A tyrosine on a β-strand of bacterial elongation factor P lay at the heart of the site addressed here, enclosed by side chains from a 125-residue nanobody. All structures and binding effects described below were inferred by computation rather than observed.

Target: MGVVGINDIRTGMAIEKEDTLYWVVEADHVKPGKGKAFCRVTLKNVDTGRTVKKTYKQSDKINEVRLELRKAQYLYENNDLYYFMNTRTYEQVPLSENMVEDIKDFLKEQMEVELLMYGEKPLGVKLPTFVNLKITDTKPAVKGDTVSNATKEAKLETGLKVKVPLFIERGEVVKVDTRSGEYVERVNT

Starting nanobody: EVQLVESGGGLVEAGGSLRLSCVASGLTLSNLLNAWFRQVPGQEREFVSHIWPGSRNTYYADSVKGRFTISRDNAKNAMYLQMNELKPDDTAVYYCAAIKLPRGPPSPGKGEIFWGQGTQVTVSS

This is the structural model for those sequences.
Amino acid sequence: MGVVGINDIRTGMAIEKEDTLYWVVEADHVKPGKGKAFCRVTLKNVDTGRTVKKTYKQSDKINEVRLELRKAQYLYENNDLYYFMNTRTYEQVPLSENMVEDIKDFLKEQMEVELLMYGEKPLGVKLPTFVNLKITDTKPAVKGDTVSNATKEAKLETGLKVKVPLFIERGEVVKVDTRSGEYVERVNT
Amino acid sequence: EVQLVESGGGLVEAGGSLRLSCVASGLTLSNLLNAWFRQVPGQEREFVSHIWPGSRNTYYADSVKGRFTISRDNAKNAMYLQMNELKPDDTAVYYCAAIKLPRGPPSPGKGEIFWGQGTQVTVSS
């Protein structure tokens, strides 16, 4: 845990405020022509998922939380809890739906992930940059169209919808960038 | 009675290969997560590899990825570890394990693990 100033606030960091952990989900750094710099932030409570807005002044001190990564594999969802298996111990680590809300549409059983840990408390999930998912529904392929920039919608096995080239067929496996949610390439085999 | 019995260990020169076998009785390996671990005296038991029930998806420790291959033969109720390009650092007692993972509440936590007796692998330089 470290103390930082407003210039160090960034989206994606974790902070501790009044014994409560928050994700910084939005940070707007403002330098008015006259007056002191300030930062408008949106904080998401790690435990409840509720958001609050706060403005930090240049004199304010912020407690940044440092997280550890722990290798895991995704198992299943049950009653809005998402279960991940520690790959060294086989212990199951439950995460609440709010902790996985932004990434749950990428999760496939047995997928390798890293858990974001504050001590033994899980705060979130880091997905691999790319995941391979099977197409379950899309329009019939247009063969030979490898130079067109035209796309069509496809539904993946996890329920995620992505735009793919017209030559992609139902049943194919595609690589998806988990940061953008976009199609990267077709995966053969 | 549940029993996991390893075989195939031994002495091998660096760069060589060994195939470990683990035959199960009293449980059905195809319904369980099957794993190999290894232990050097004075150190904690180290994960090596596992293979999932059903899908047969595999997962490997970084130290063995590309050199070791886990597999299962459902008809023989056996799992295997093919070890290639062996290094002196691979010297250890190797254990097979079968893991029954609990699904859903109230049993989140560590699954039930059945261990074999271990087989020695020694890699000389």
């Amino acid at each position: 845990m470290g103390v930082v100033g407003i210039n160090d606030i960034r989206t994606g960091m974790a902070i501790e405020k009044e014994d409560t952990l928050y994700w910084v989900v939005e940070a707007d750094h403002v330098k008015p022509g006259k007056g002191k710099a300030f930062c408008r932030v949106t904080l998401k409570n790690v435990d409840t998922g509720r958001t609050v807005k706060k403005t930090y002044k240049q004199s304010d001190k912020i407690n940044e939380v440092r997280l550890e990564l722990r290798k895991a594999q995704y198992l299943y969802e049950n009653n809005d809890l998402y279960y991940f298996m520690n790959t060294r111990t086989y212990e199951q680590v439950p995460l609440s739906e709010n902790m996985v809300e932004d990434i749950k549409d990428f999760l496939k059983e047995q997928m390798e992930v890293e858990l974001l840990m504050y001590g033994e408390k899980p705060l979130g999930v880091k997905l691999p940059t790319f995941v391979n998912l099977k197409i379950t529904d899309t329009k019939p392929a247009v063969k030979g169209d490898t130079v067109s920039n035209a796309t069509k919608e496809a539904k993946l096995e996890t329920g995620l919808k992505v735009k793919v080239p017209l030559f992609i067929e139902r049943g194919e496996v595609v690589k998806v960038d988990t940061r953008s949610g976009e199609y990267v390439e077709r995966v053969n085999t | 009675e549940v029993q996991l019995v390893e075989s195939g260990g031994g002495l091998v020169e660096a760069g060589g290969s060994l195939r470990l076998s683990c035959v199960a009785s009293g449980l059905t390996l195809s319904n369980l997560l099957n794993a190999w671990f290894r232990q050097v005296p004075g150190q904690e038991r180290e994960f090596v590899s596992h293979i999932w029930p059903g899908s047969r998806n595999t997962y490997y420790a970084d130290s063995v990825k590309g050199r070791f291959t886990i597999s299962r033969d459902n008809a023989k109720n056996a799992m295997y570890l093919q070890m290639n390009e062996l290094k002196p650092d691979d010297t250890a007692v190797y254990y097979c394990a079968a893991i029954k993972l609990p699904r859903g509440p109230p049993s989140p936590g560590k699954g039930e693990i059945f261990w074999g007796q271990g087989t020695q692998v020694t890699v000389s330089s």

Residues were numbered sequentially along each chain, not by an antibody scheme. The tyrosine, target Y90, met binder L33, F37, F47, H50 and I99. The binder's CDR2 covered target Q73, L75 and Q110, while its CDR3 reached target Y76, Q92 and E109. Each candidate was made from the best design so far, initially the starting nanobody, and compared with it.

With W to S at position 52, R to M at position 103 and I to Y at position 113, binding was predicted to be far poorer. Binder W52, in CDR2, had hydrogen-bonded to target Q73 and lain against L75, M85 and Q110, a surface too broad for serine to cover. In CDR3, R103 had formed a salt bridge with target E109, which methionine cannot do, while I113 had only grazed Y90. No reliable pose emerged, so these explanations remained inferences.

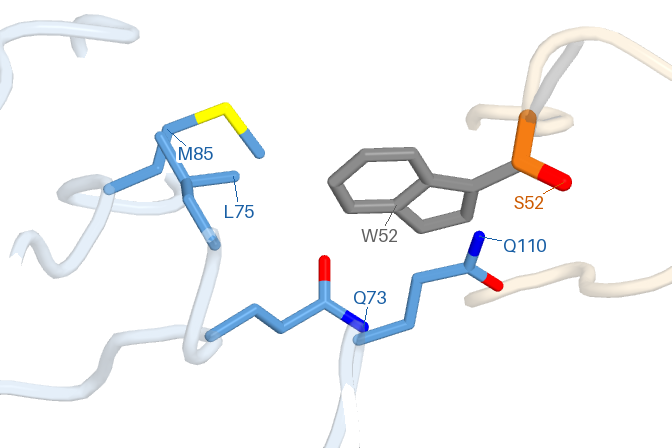
W to S at position 52, overlaid on the earlier pose near target Q73, L75, M85 and Q110, with the old side chain gray, the new one orange and target residues blue. Throughout, dashed lines are the polar contacts of just the one model drawn; the text counts only contacts that most of the models share.

The candidate with W to E at position 52, L to V at position 101 and G to L at position 109 performed far worse in the model than the best design so far. Its placement was uncertain. Glutamate would bring a charge to the partly nonpolar patch beneath the tryptophan, and the shorter valine might not reach target M85 as binder L101 had. Leucine also added bulk where binder G109 had skirted target Y90, E91 and Q92.

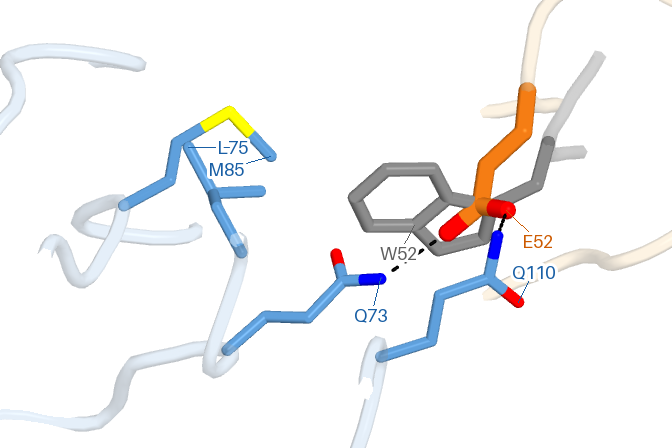
W to E at position 52, with target Q73, L75, M85 and Q110.

A mutant combining H to Y at position 50, N to Y at position 57 and P to D at position 102 was expected to bind far less avidly. It could not be placed with confidence. Binder H50 had hydrogen-bonded to target Q73 and Y90, N57 to target Q110, and the P102 backbone to target Q92. Tyrosines may have been too large to preserve the CDR2 bonds, and losing proline may have loosened CDR3.

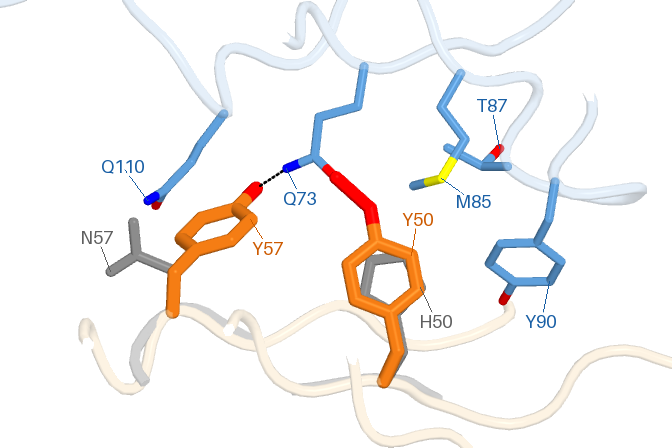
H to Y at position 50 and N to Y at position 57, with target Q73, M85, T87, Y90 and Q110.

Carrying I to F at position 99, G to W at position 104 and P to Q at position 105, the modelled complex appeared less stable. Binder F99 still rested on target Y90, but the backbone hydrogen bond from position 104 to target Y76 disappeared, and neither W104 nor Q105 found a lasting partner. New packing by binder A35 on Y90 and P102 on Q92 was accompanied by a loss of N57 packing on target Q110. The disturbed CDR3 contact was a plausible cause.

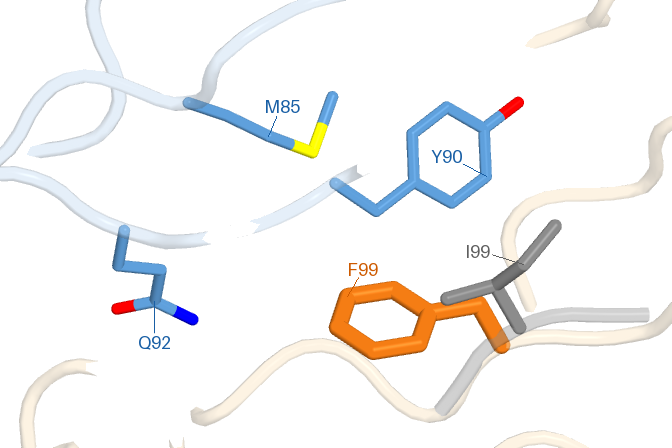
I to F at position 99, with target M85, Y90 and Q92.

The binder was next changed by W to P at position 52, N to I at position 57 and I to V at position 99, and severe impairment was predicted. No dependable pose was found. Neither proline nor isoleucine has a side chain able to replace the hydrogen bonds from binder W52 and N57 to target Q73 and Q110, and valine offered less surface to target Y90.

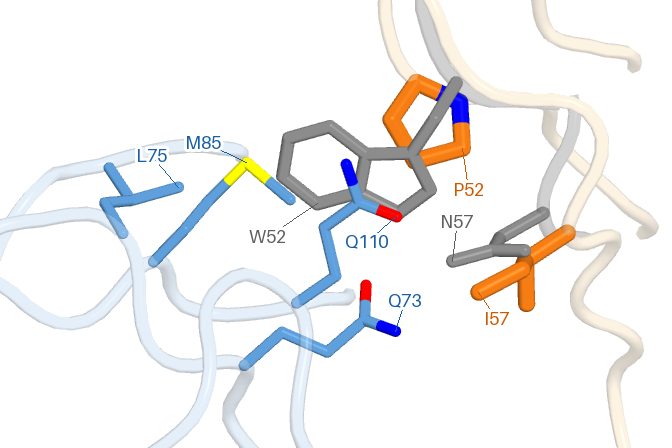
W to P at position 52 and N to I at position 57, overlaid on the earlier pose near target Q73, L75, M85 and Q110.

Once L to P at position 33, R to N at position 103 and K to Y at position 110 were made, the predicted binding was much weaker. The model did not settle on a pose. Binder L33, in CDR1, had bridged target M85 and Y90, and proline could have both shortened that reach and distorted the backbone. The swaps also removed the charge that paired with target E109 and the lysine that lay along target E91.

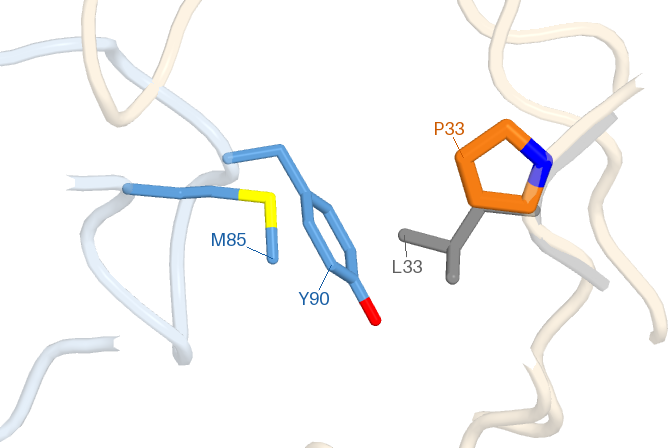
L to P at position 33, overlaid on the earlier pose near target M85 and Y90.

Against the target, the candidate with H to V at position 50, Y to S at position 59 and L to M at position 101 fared far worse computationally. Its binding mode was unresolved. Valine could not supply the hydrogen bonds of binder H50, and serine lacked the ring that Y59 had spread over target Q73, T87 and E112. Methionine was a milder change beside target M85, though its own effect could not be separated.

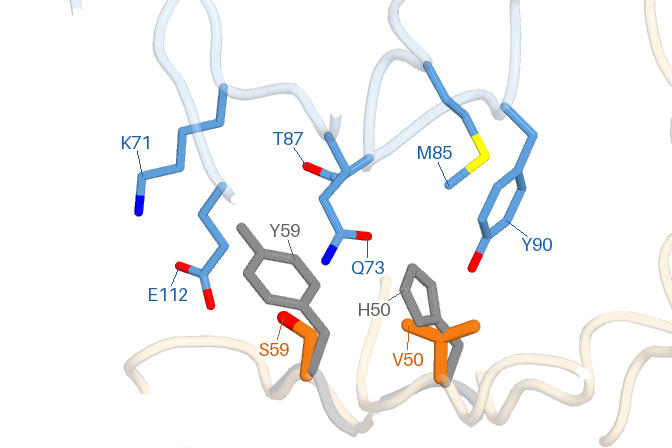
Y to S at position 59 and H to V at position 50, overlaid on the earlier pose near target K71, Q73, M85, T87, Y90 and E112.

The mutant bearing I to L at position 99, R to K at position 103 and G to A at position 109 was expected to bind about as avidly as the best design so far, which was retained. Binder L99 kept the packing on target Y90, whereas K103 lost the arginine's contacts with target Y76 and E109, and A109 made no persistent contact. Binder A35 gained packing on Y90 and the G104 backbone bonded to target N78, while N57 stopped packing on target Q110. The salt bridge therefore seemed dispensable, or at least replaceable.

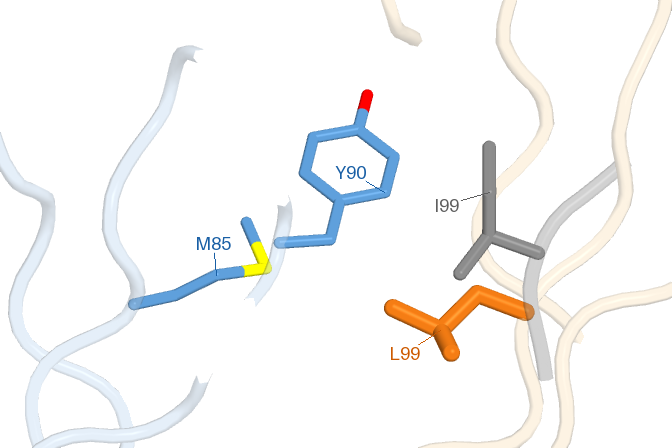
I to L at position 99, with target M85 and Y90.

With A to Q at position 35, P to I at position 105 and G to K at position 111, the computed complex appeared far less stable. No credible pose remained. Binder A35 and G111 had only brushed target Y90, and P105 had brushed target N78, so lost contacts hardly explained the result. Long polar side chains may instead have crowded the tyrosine.

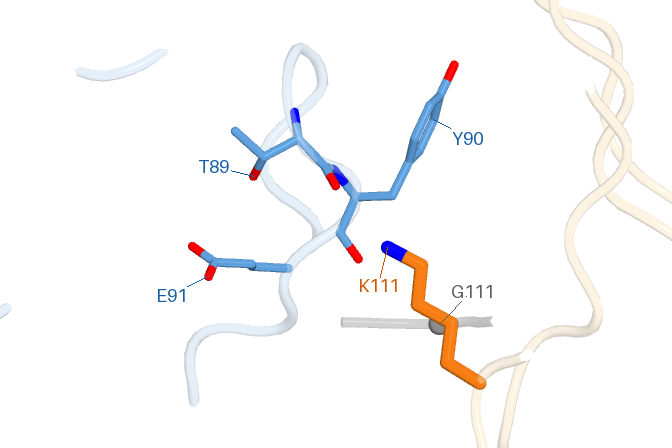
G to K at position 111, overlaid on the earlier pose near target T89, Y90 and E91.

Changing S to Y at position 55, Y to S at position 59 and L to H at position 101 brought a large predicted impairment. The pose was again uncertain. A bulky ring replaced the small binder serine that had hydrogen-bonded to target Q110, the Y59 ring was removed once more, and a polar histidine replaced the leucine that had faced nonpolar target M85.

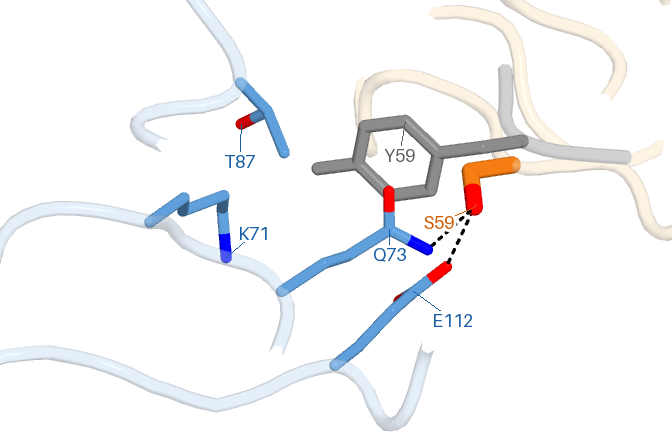
Y to S at position 59, with target K71, Q73, T87 and E112.

When G to N at position 104, G to A at position 109 and G to P at position 111 were made, binding was predicted to be better. Binder N104 kept the backbone hydrogen bond to target Y76 and added a bond to N78. A109 formed a backbone-to-backbone bond with target Q92, and P111 settled against target Y90 and E91, although binder Y59 lost its packing on Q73. Replacing flexible glycines may have steadied CDR3, but no single swap could be credited. This became the best design so far, and all three swaps were carried forward.

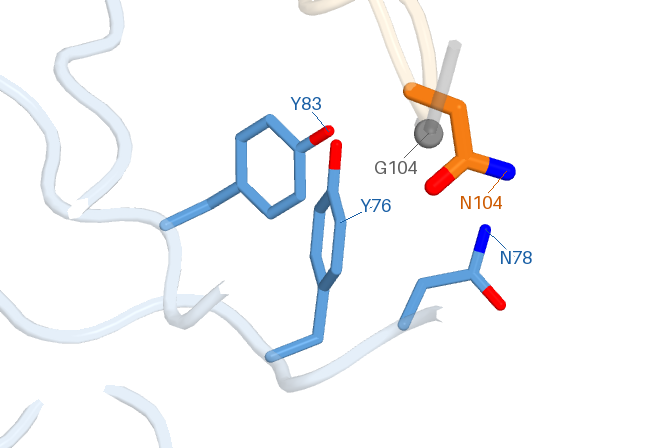
G to N at position 104, with target Y76, N78 and Y83.

The candidate with P to S at position 53, N to F at position 57 and N to Q at position 104 performed far worse in prediction. It yielded no trustworthy pose. Phenylalanine could not reproduce the hydrogen bond from binder N57 to target Q110, and the longer glutamine may have misaligned the bond to target N78. Binder P53 had scarcely touched the target but may have shaped CDR2.

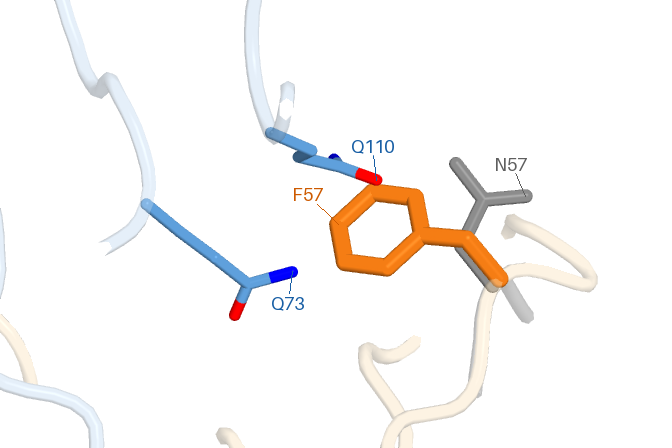
N to F at position 57, overlaid on the earlier pose near target Q73 and Q110.

A mutant with S to L at position 55, P to A at position 102 and P to E at position 111 was expected to bind much less avidly. Binder L55 lost the hydrogen bond to target Q110, and A102 lost the backbone bond to target Q92. E111 bonded to Q92 but gave up the proline's packing on target Y90 and E91. Removing both prolines may also have relaxed the loop.

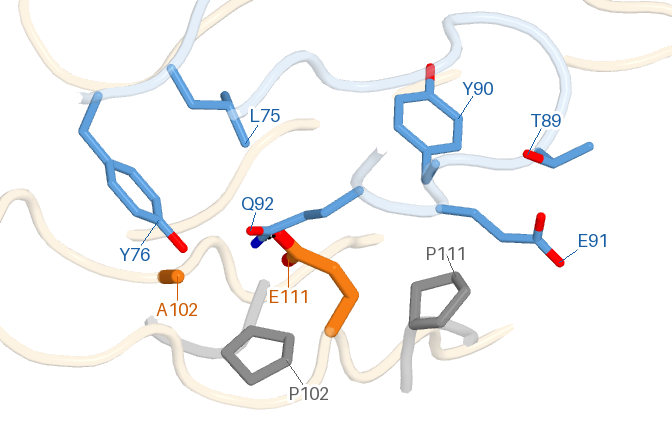
P to E at position 111 and P to A at position 102, with target L75, Y76, T89, Y90, E91 and Q92.

Carrying L to G at position 33, A to W at position 35 and S to Y at position 55, the complex appeared far less stable in the model. Its geometry was not established. Glycine removed the side chain that had covered target M85 and Y90, tryptophan probably crowded Y90, and tyrosine again replaced the compact partner of target Q110.

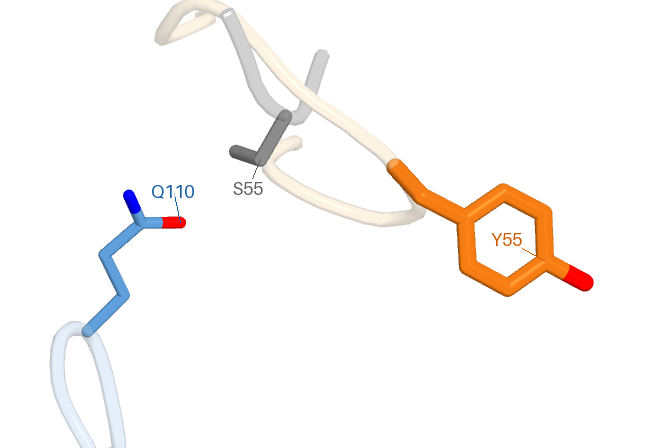
S to Y at position 55, overlaid on the earlier pose near target Q110.

The binder was then changed by S to D at position 55, L to M at position 101 and S to T at position 107, and enhanced binding was predicted. Binder D55, still small and polar, kept the hydrogen bond to target Q110, and M101 kept the packing on target M85, while T107 lost the serine's contact with target P94. In the binder framework, F37 gained packing on target R88 and E44 formed a salt bridge with it. Binder Y59 shifted from target T87 back to Q73. The gains thus arose away from the swaps, perhaps through a small change in seating, and this candidate became the best design so far.

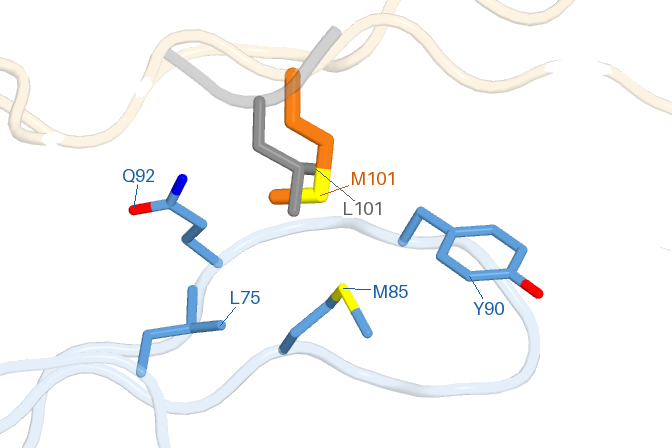
L to M at position 101, with target L75, M85, Y90 and Q92.

That design was the best overall, retaining D55, M101, N104, T107, A109 and P111. It was predicted to bind far better than the start, with moderate confidence in the interface.

Final nanobody: EVQLVESGGGLVEAGGSLRLSCVASGLTLSNLLNAWFRQVPGQEREFVSHIWPGDRNTYYADSVKGRFTISRDNAKNAMYLQMNELKPDDTAVYYCAAIKMPRNPPTPAKPEIFWGQGTQVTVSS

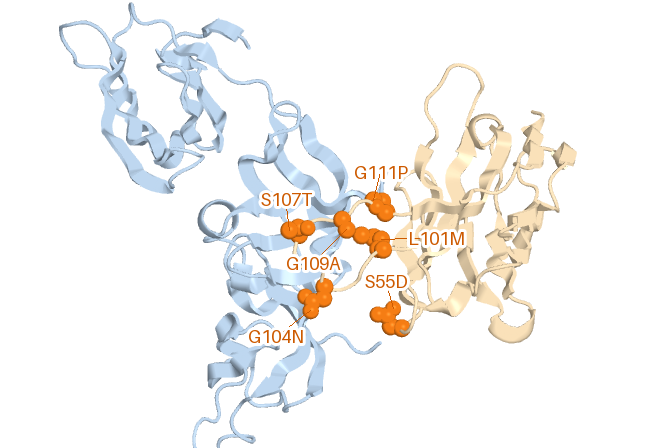
The whole final complex, with the target pale blue, the binder pale orange and side chains that differ from the start as orange spheres.

Overall, the predictions favored a close, largely nonpolar enclosure of target Y90 and M85 by binder L33, F37, I99, M101 and P111, with H50 hydrogen-bonding to Y90 and Q73. Target Q73, L75, Q110 and E112 were best served by the broad rings of binder W52 and Y59, and Q110 by compact polar groups at positions 55 and 57. Binder E44 and D62 supplied acidic partners for target R88 and K71. A CDR3 with fewer glycines was also favored, although the hydrogen bonds of N104 and A109 did not persist in the final model, where P105 packed on target Y76.

The predictions disfavored replacing binder L33, H50 or W52, shrinking Y59, placing bulky or nonpolar residues at positions 55 and 57, and crowding target Y90 from position 35. Because swaps were always tested in groups, these preferences remained provisional for any single position.